Client: The target is a BON domain-containing protein from the Terrabacteria group: MNTRPSQQPPGHYELRIEGHLSEHWSTWFDGLTLTHADDGTTILRGPVTDQAQLHGLIARIRDLGATLLSVNVSDADS

The starting antibody Fv, numbered sequentially along its heavy (HC) and light (LC) chains, is: VH: EVTLKESGPALVKPTQTLTLTCTFSGFSGGGKRLVLGWIRQPPGKALEWLANILGEDGKHYNPSLKNRLTISKDTSKNQVVLTMTNMDPVDTATYYCARITRNAFPVWGQGTMVTVSS VL: DIQMTQSPSSLSASVGDRVTITCLASEDIGDGLAWYQQKPGKAPKLLIYAADKLQSGVPSRFSGSGSGTDYTLTISSLQPEDFATYYCQQGEELPLTFGGGTKVEIK

Structure prediction before any mutation:
């Protein structure tokens, strides 16, 4: 367990990916919700516990051959 | 750049279990996040998807063959293993290992021909 | 399961011709379509992904178009090395499924 710097509070994140990513990939991304935006991008949204998990998700996007467009802290009130 | 190579028996008798190995290289991190699939092609026929393995624990199987297929990964050996039970002559095909990216297979092994006959 | 229907099953054409191959999905697959070239005794080679995006290293005479259920692979000027069988593949839903193939023969 890492108790050192870069421990950030959990947050809800939005990772936007170029193009369409099929919903059957959701388990590859720690069960984050996939939604398809009107502009043709795919959004992964959900809770991310720390920076290590965030960087892991980014690496998984790369490893699947997808293009990451943006990473934002999202409003998680739903 | 990932490279993939299939290995396994060229001849299997009906009812026997087929075990195929896909050895991968050129992927950092020992393949922990590598997504691979198996596809087969009977002689002169179309391609048929069999199974995927997603990272350490994620697995997808073609439902028409689900009871016969098991896929696993041994990252210590850089290998993915496909096991197919109760082989039949209709299972004669070239079997391919391929990397999955998004909705496609950009990298394929050379394939291995498996003949099922007495 | 999503069925992929390719047409024609075969065609003959001359070097320099424009060749068009079609693929119909039984359900809407969006841009979840890929095209492959396969030569005898070889593994398939990815040409087009996401319906219209050219894979790295593939000549620009290959192009893909379409959306929804109707997709087209076009070879703008057929070359002798394009003699092969071509397959479409949907990746939108499991099981992943392939078309029956189109054999392109050079006259």
């Amino acid at each position: 367990m890492n108790t050192r710097p870069s421990q950030q509070p959990p947050g809800h994140y939005e990772l936007r990916i170029e193009g369409h990513l099929s919903e059957h990939w959701s388990t590859w991304f720690d069960g984050l919700t996939l939604t398809h935006a009107d502009d043709g991008t795919t959004i992964l949204r959900g809770p991310v516990t720390d920076q290590a998990q965030l960087h892991g998700l980014i690496a998984r996007i790369r490893d699947l051959g997808a293009t990451l467009l943006s990473v934002n802290v999202s409003d998680a009130d739903s | 750049e990932v490279t993939l190579k299939e290995s396994g028996p060229a001849l299997v008798k009906p009812t026997q279990t087929l075990t195929l190995t896909c050895t991968f290289s050129g992927f950092s991190g020992g393949g922990k996040r590598l997504v691979l699939g198996w596809i087969r092609q009977p002689p002169g026929k179309a391609l048929e998807w069999l199974a995927n393995i997603l990272g350490e624990d994620g697995k997808h199987y073609n439902p028409s063959l689900k009871n016969r297929l098991t896929i696993s990964k041994d990252t210590s050996k850089n290998q993915v293993v496909l096991t197919m039970t109760n082989m039949d002559p209709v299972d004669t095909a070239t079997y391919y290992c391929a990397r999955i990216t998004r909705n496609a297979f950009p990298v394929w092994g050379q394939g291995t021909m498996v003949t099922v006959s007495s | 399961d999503i069925q992929m229907t390719q047409s024609p099953s075969s065609l003959s054409a001359s070097v320099g011709d424009r060749v068009t191959i079609t693929c119909l999905a039984s359900e809407d697959i969006g841009d979840g379509l890929a095209w492959y070239q396969q030569k005898p005794g070889k593994a398939p080679k990815l040409l087009i992904y996401a319906a219209d995006k050219l894979q790295s290293g593939v000549p620009s005479r290959f192009s893909g178009s379409g959306s929804g259920t109707d997709y087209t692979l076009t070879i703008s000027s057929l070359q002798p090395e394009d003699f092969a069988t071509y397959y479409c593949q949907q990746g939108e839903e499991l099981p992943l499924t392939f078309g029956g193939g189109t054999k392109v023969e050079i006259k």

Consultant: The structures and binding effects, however plausible, are computed rather than measured.

Client: How does the mutant with histidine in place of HC Phe27 and serine in place of HC Arg102 fare?

Consultant: Predicted affinity is about level with the start, which remains the current lead. Histidine loses most of phenylalanine's contact with target Asp63. Serine gives up contact with target Gly65 but keeps the backbone hydrogen bond to Leu64 and adds another. HC Arg33 gains a salt bridge to target Asp63, so gains may offset losses.

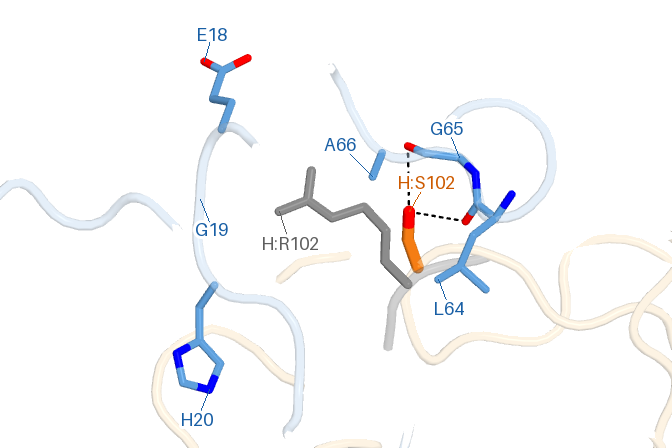
Serine (orange) in place of HC Arg102 (gray), with target His20, Leu64 and Gly65 (blue). Dashes in these pictures mark polar contacts in a single prediction; the description keeps to bonds found in a majority of the models.

Client: What about tyrosine in place of HC Phe27?

Consultant: The calculation rates it about the same, so the lead stays. Tyrosine hydrogen-bonds to target Asp63, where phenylalanine only rests, and the HC Arg33 salt bridge appears again. These bonds may merely repay the cost of displacing water.

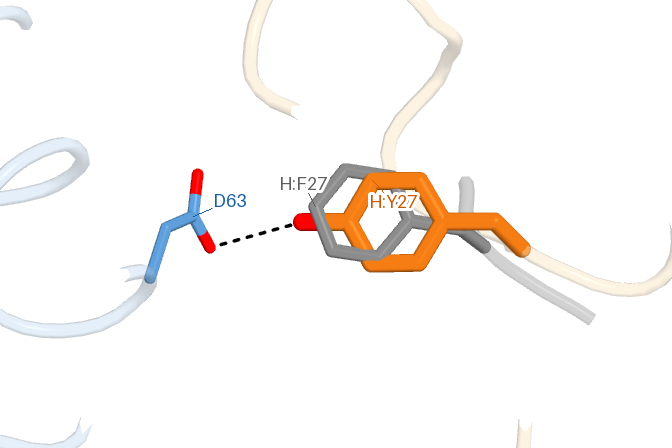
Tyrosine in place of HC Phe27, with target Asp63.

Client: And methionine in place of HC Arg99?

Consultant: Predicted affinity hardly moves, and arginine stays. Methionine loses the hydrogen bond to the backbone of target Asp63 and finds no lasting contact, suggesting that this bond contributes little here.

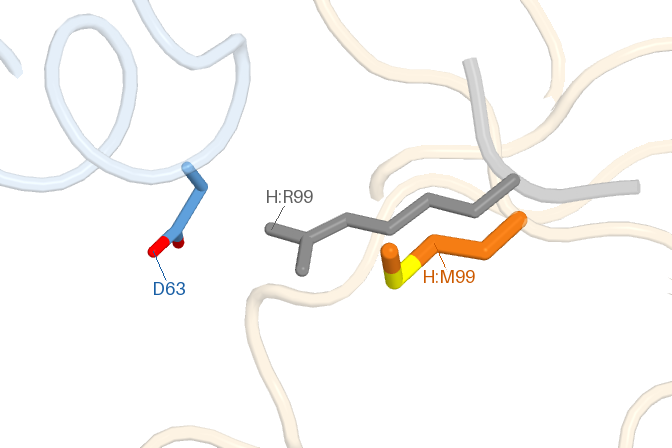
Methionine in place of HC Arg99, with target Asp63.

Client: What happens with serine in place of HC Arg33, threonine in place of HC Gly58 and asparagine in place of HC Ile100?

Consultant: This mutant comes out ahead in the prediction and becomes the current lead. Arginine holds a positive charge near target Arg60. Serine removes that likely repulsion, fits against target Ala59 and Arg60, and hydrogen-bonds to Asp63. Threonine reaches target Thr27, which glycine does not, and HC His60 gains a hydrogen bond there. Asparagine touches target Trp25, as isoleucine does. No single mutation can take the credit.

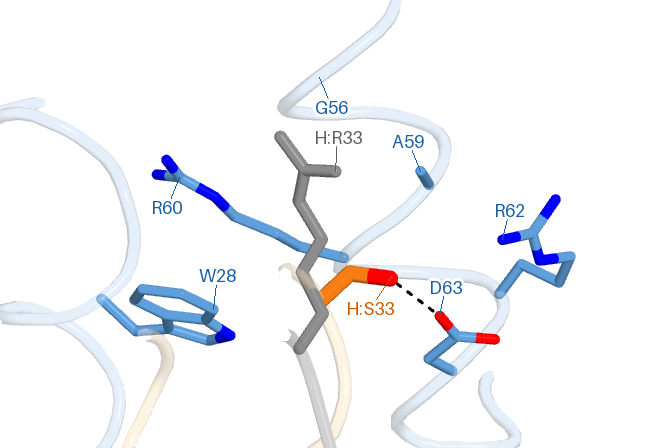
Serine in place of HC Arg33, with target Trp28, Ala59, Arg60 and Asp63.

Client: How about phenylalanine in place of HC Ser33, leucine in place of HC Val35 and isoleucine in place of HC Asn103?

Consultant: The calculation strongly disfavors them and gives no reliable complex. Phenylalanine and isoleucine lack the polar groups with which the lead bonds to target Asp63, Ser22 and Trp25, while leucine adds bulk beside Trp25. Any of these could contribute.

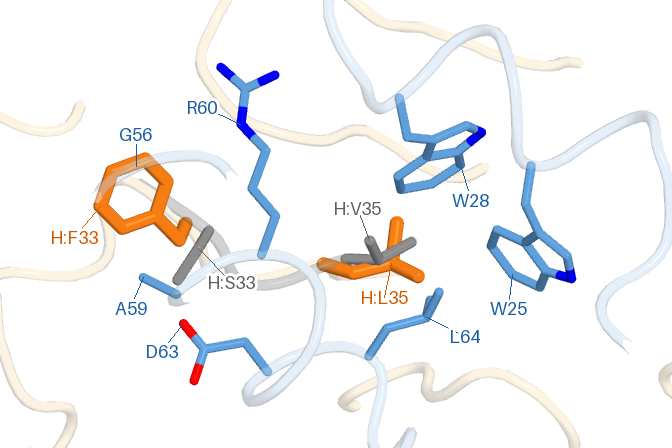
Phenylalanine in place of HC Ser33 and leucine in place of HC Val35, with target Trp25, Trp28 and Asp63.

Client: And glutamine in place of both HC Ser28 and LC Glu92?

Consultant: Predicted affinity decreases. HC Ser28 has only a glancing contact with target Arg62 to lose. LC Gln92 still bonds to target Ser22 but loses glutamate's hydrogen bond and packing with His20, which seems the likelier cost.

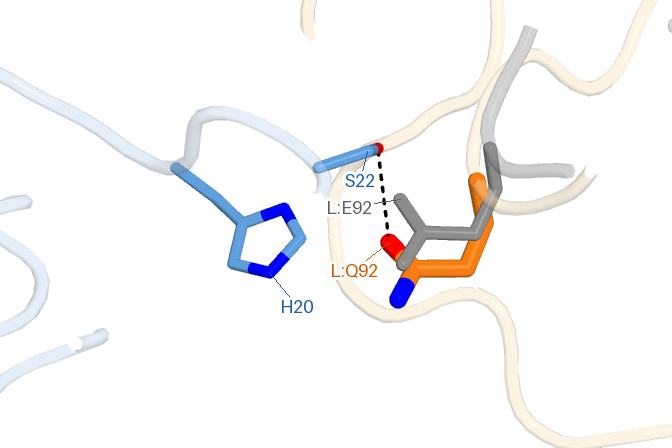
Glutamine in place of LC Glu92, with target His20 and Ser22.

Client: What does phenylalanine in place of LC Leu94 do?

Consultant: It scores below the current lead. Both side chains lie against target His24, so the contacts do not explain the difference.

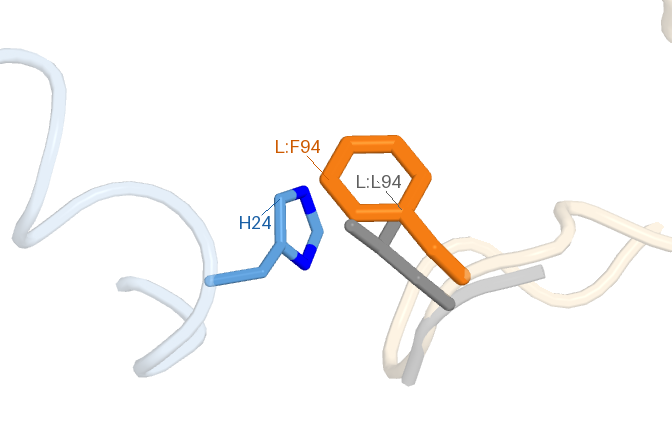
Phenylalanine in place of LC Leu94, with target His24.

Client: And arginine in place of HC Asn103?

Consultant: Predicted affinity decreases sharply, and the binding arrangement becomes uncertain. Asparagine hydrogen-bonds to target Ser22 and Trp25, in a space that may not accommodate a long, charged side chain.

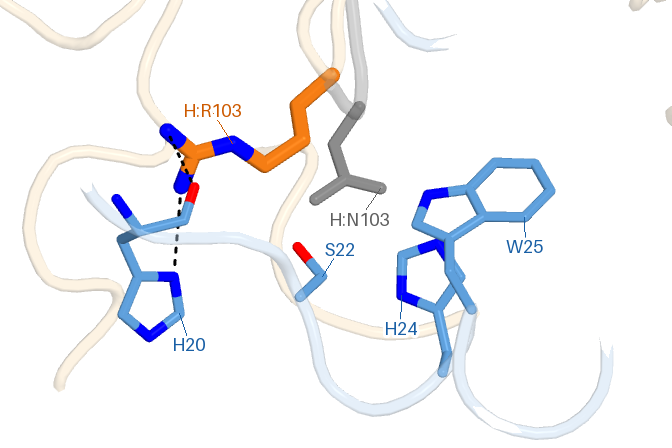
Arginine in place of HC Asn103, with target Ser22, His24 and Trp25.

Client: What about tryptophan in place of HC Gly55, phenylalanine in place of HC Thr101 and asparagine in place of LC Glu93?

Consultant: That mutant comes out far behind in the prediction, without a dependable structure. In the lead, threonine sits against target Leu64, while glycine and glutamate only graze target Trp28 and His24, respectively. The two added aromatic side chains may crowd the interface.

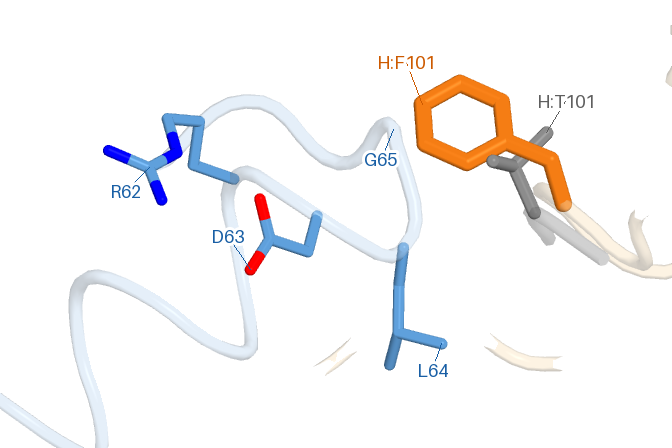
Phenylalanine in place of HC Thr101, with target Asp63, Leu64 and Gly65.

Client: How do glutamate in place of HC Ser28, phenylalanine in place of HC His60 and tyrosine in place of LC Asp31 fare?

Consultant: Together they score far below the lead, and their contacts cannot be assigned with confidence. Phenylalanine cannot keep histidine's hydrogen bond to target Thr27. The other positions only brush target Arg62 and His20 in the lead, but their larger replacements could also matter.

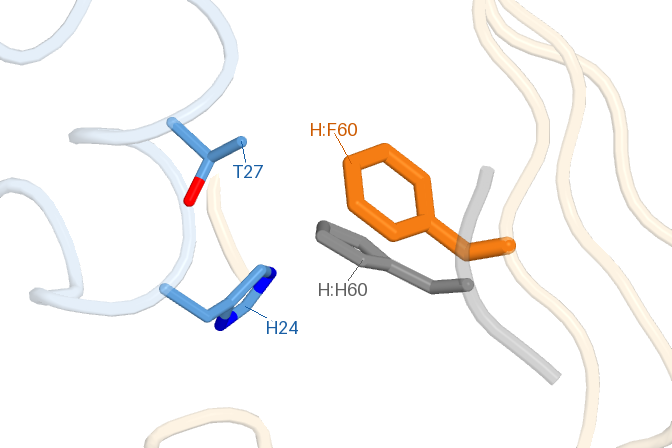
Phenylalanine in place of HC His60, with target His24 and Thr27.

Client: And lysine in place of HC His60, tyrosine in place of HC Thr101 and serine in place of HC Asn103?

Consultant: This combination is heavily disfavored by the calculation, which settles on no convincing complex. It alters the partners of target Thr27, Leu64, Ser22 and Trp25 at once, so the causes cannot be separated.

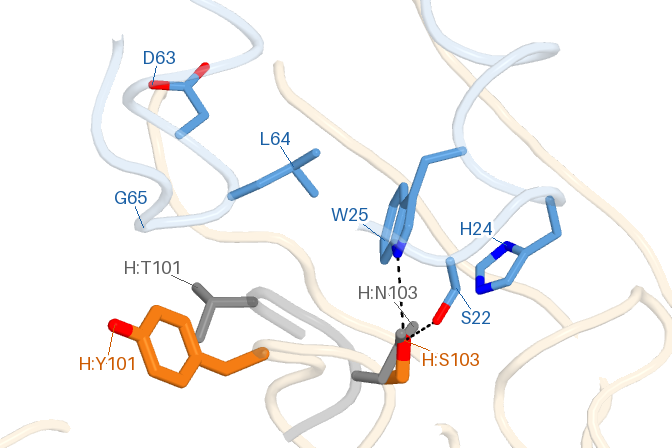
Tyrosine in place of HC Thr101 and serine in place of HC Asn103, with target Ser22, Trp25 and Leu64.

Client: What of tyrosine in place of HC Leu54, asparagine in place of HC Thr101 and lysine in place of HC Arg102?

Consultant: Predicted affinity decreases greatly. Tyrosine keeps leucine's contact with target Trp28 but trades Trp25 for Asp63. Asparagine loses threonine's packing against target Leu64, and lysine loses arginine's hydrogen bonds to the target backbone at His20 and Leu64. Both kinds of loss probably contribute.

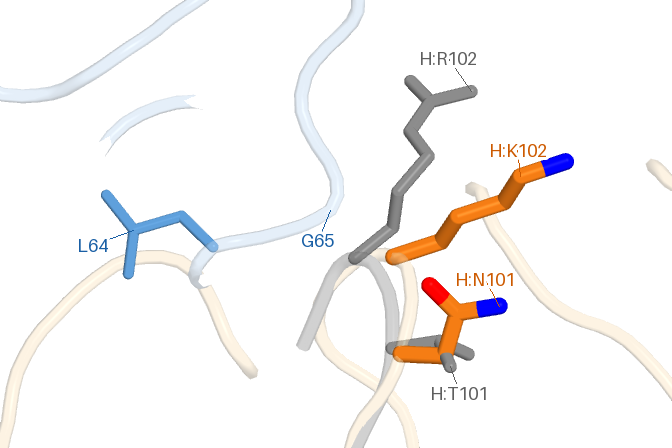
Lysine in place of HC Arg102 and asparagine in place of HC Thr101, with target Leu64 and Gly65 and the old binder overlaid on the new pose.

Client: And glycine in place of HC Ala104?

Consultant: It scores above the current lead and is carried forward. Neither residue holds a contact with the target. Nearby, HC Arg102 gains packing against target Leu64, while HC Asn103 loses its bond to target Ser22. Glycine may let the loop settle differently, though the contacts give no clear explanation.

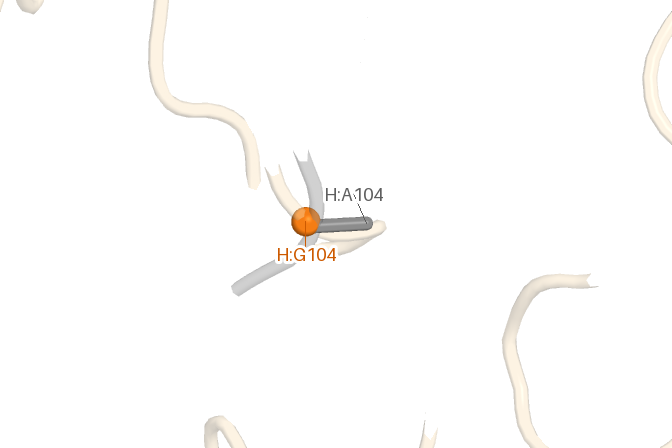
Glycine in place of HC Ala104, with no target residue near enough to show.

Client: How about valine in place of HC Ser33 and glutamate in place of HC Thr101?

Consultant: The pair falls far behind in the prediction. Valine bonds to target Asp63 through its backbone but loses serine's fit against Ala59 and Arg60. Glutamate only skims target Trp25 and Leu64, replacing threonine's packing with a charge that probably suits this nonpolar patch poorly.

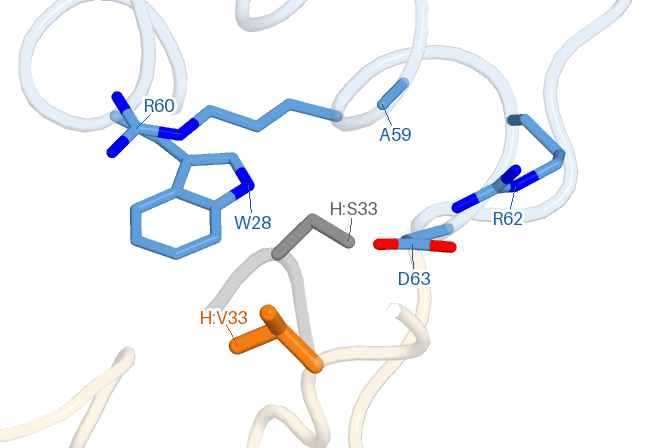
Valine in place of HC Ser33, with target Ala59, Arg60 and Asp63.

Client: What does leucine in place of HC Val35 do alone?

Consultant: The calculation disfavors it. Leucine keeps valine's contacts with target Trp25 and Trp28 and adds Leu64, yet HC Ser33 loses its packing against target Ala59 and Arg60. The extra bulk may shift its neighbors, outweighing the new contacts.

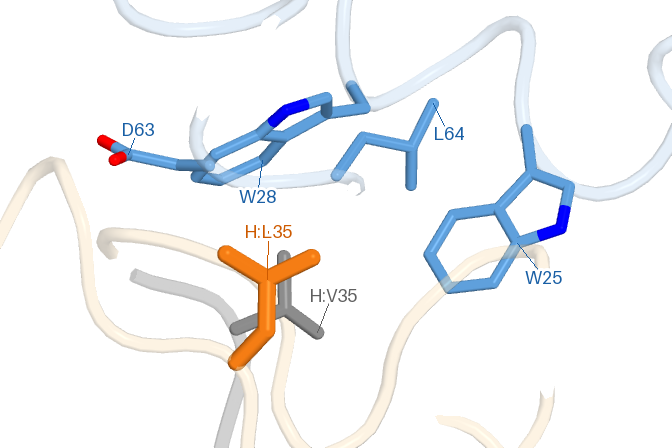
Leucine in place of HC Val35, with target Trp25, Trp28 and Leu64.

Client: And valine in place of HC Asn100 with glutamine in place of HC Arg102?

Consultant: Predicted affinity increases, making this the current lead. Valine keeps the contact with target Trp25 and offers the ring a nonpolar surface. Glutamine sheds several of arginine's contacts, including the bond to target Glu18, but retains those to the His20 and Leu64 backbones. It also rests against target Leu21 and hydrogen-bonds to Ser22 and Trp25. Either mutation, or both, could be responsible.

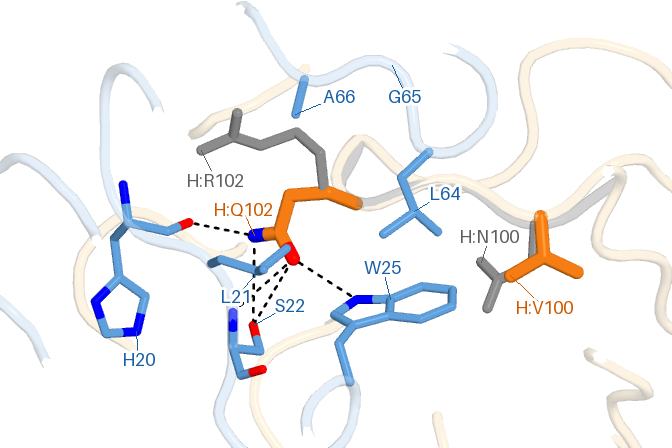
Glutamine in place of HC Arg102 and valine in place of HC Asn100, with target His20, Leu21, Ser22, Trp25 and Leu64.

Client: What about tyrosine in place of HC Val35 and alanine in place of HC Thr58?

Consultant: This mutant scores far below the lead. Tyrosine hydrogen-bonds to target Trp28 and reaches Asp63 and Leu64, but loses valine's contact with Trp25. HC Ser33 again loses packing, suggesting crowding. Alanine gives up contact with target Thr27, and the HC His60 bond there disappears too.

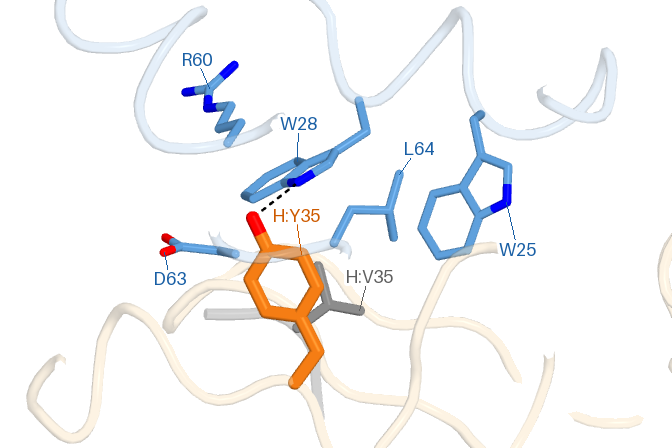
Tyrosine in place of HC Val35, with target Trp25, Trp28, Asp63 and Leu64.

Client: Which design ranks highest overall?

Consultant: The one carrying HC Ser33, Thr58, Val100, Gln102 and Gly104, which comes out far ahead of the start in the prediction and has a confidently modelled interface: VH: EVTLKESGPALVKPTQTLTLTCTFSGFSGGGKSLVLGWIRQPPGKALEWLANILGEDTKHYNPSLKNRLTISKDTSKNQVVLTMTNMDPVDTATYYCARVTQNGFPVWGQGTMVTVSS VL: DIQMTQSPSSLSASVGDRVTITCLASEDIGDGLAWYQQKPGKAPKLLIYAADKLQSGVPSRFSGSGSGTDYTLTISSLQPEDFATYYCQQGEELPLTFGGGTKVEIK

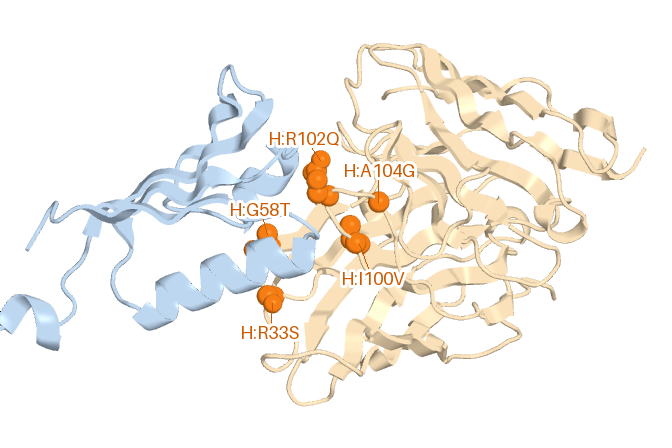
The final complex, with the target pale blue, the binder pale orange and side chains that differ from the start as orange spheres.

Client: What does this target want from a binder?

Consultant: The predictions favor modest nonpolar side chains around target Trp25 and Trp28, supplied by HC Val35, Leu54 and Val100. Compact HC Thr101 meets target Leu64, and LC Leu94 meets target His24.

Around that patch, they favor polar partners: small, neutral HC Ser33 beside target Arg60 and Asp63, HC Thr58 and His60 at target Thr27, and LC Glu92 at target His20 and Ser22. HC Gln102 links target His20, Ser22, Trp25 and Leu64, while the LC Gly91 backbone bonds to target Ser22 and His24. HC Gly104 helps without direct contact.

They disfavor extra bulk at HC 35 and LC 94, and arginine at HC 103. Aromatic or charged residues at HC 101 and a positive charge beside target Arg60 also look best avoided, though that evidence comes only from combined mutations.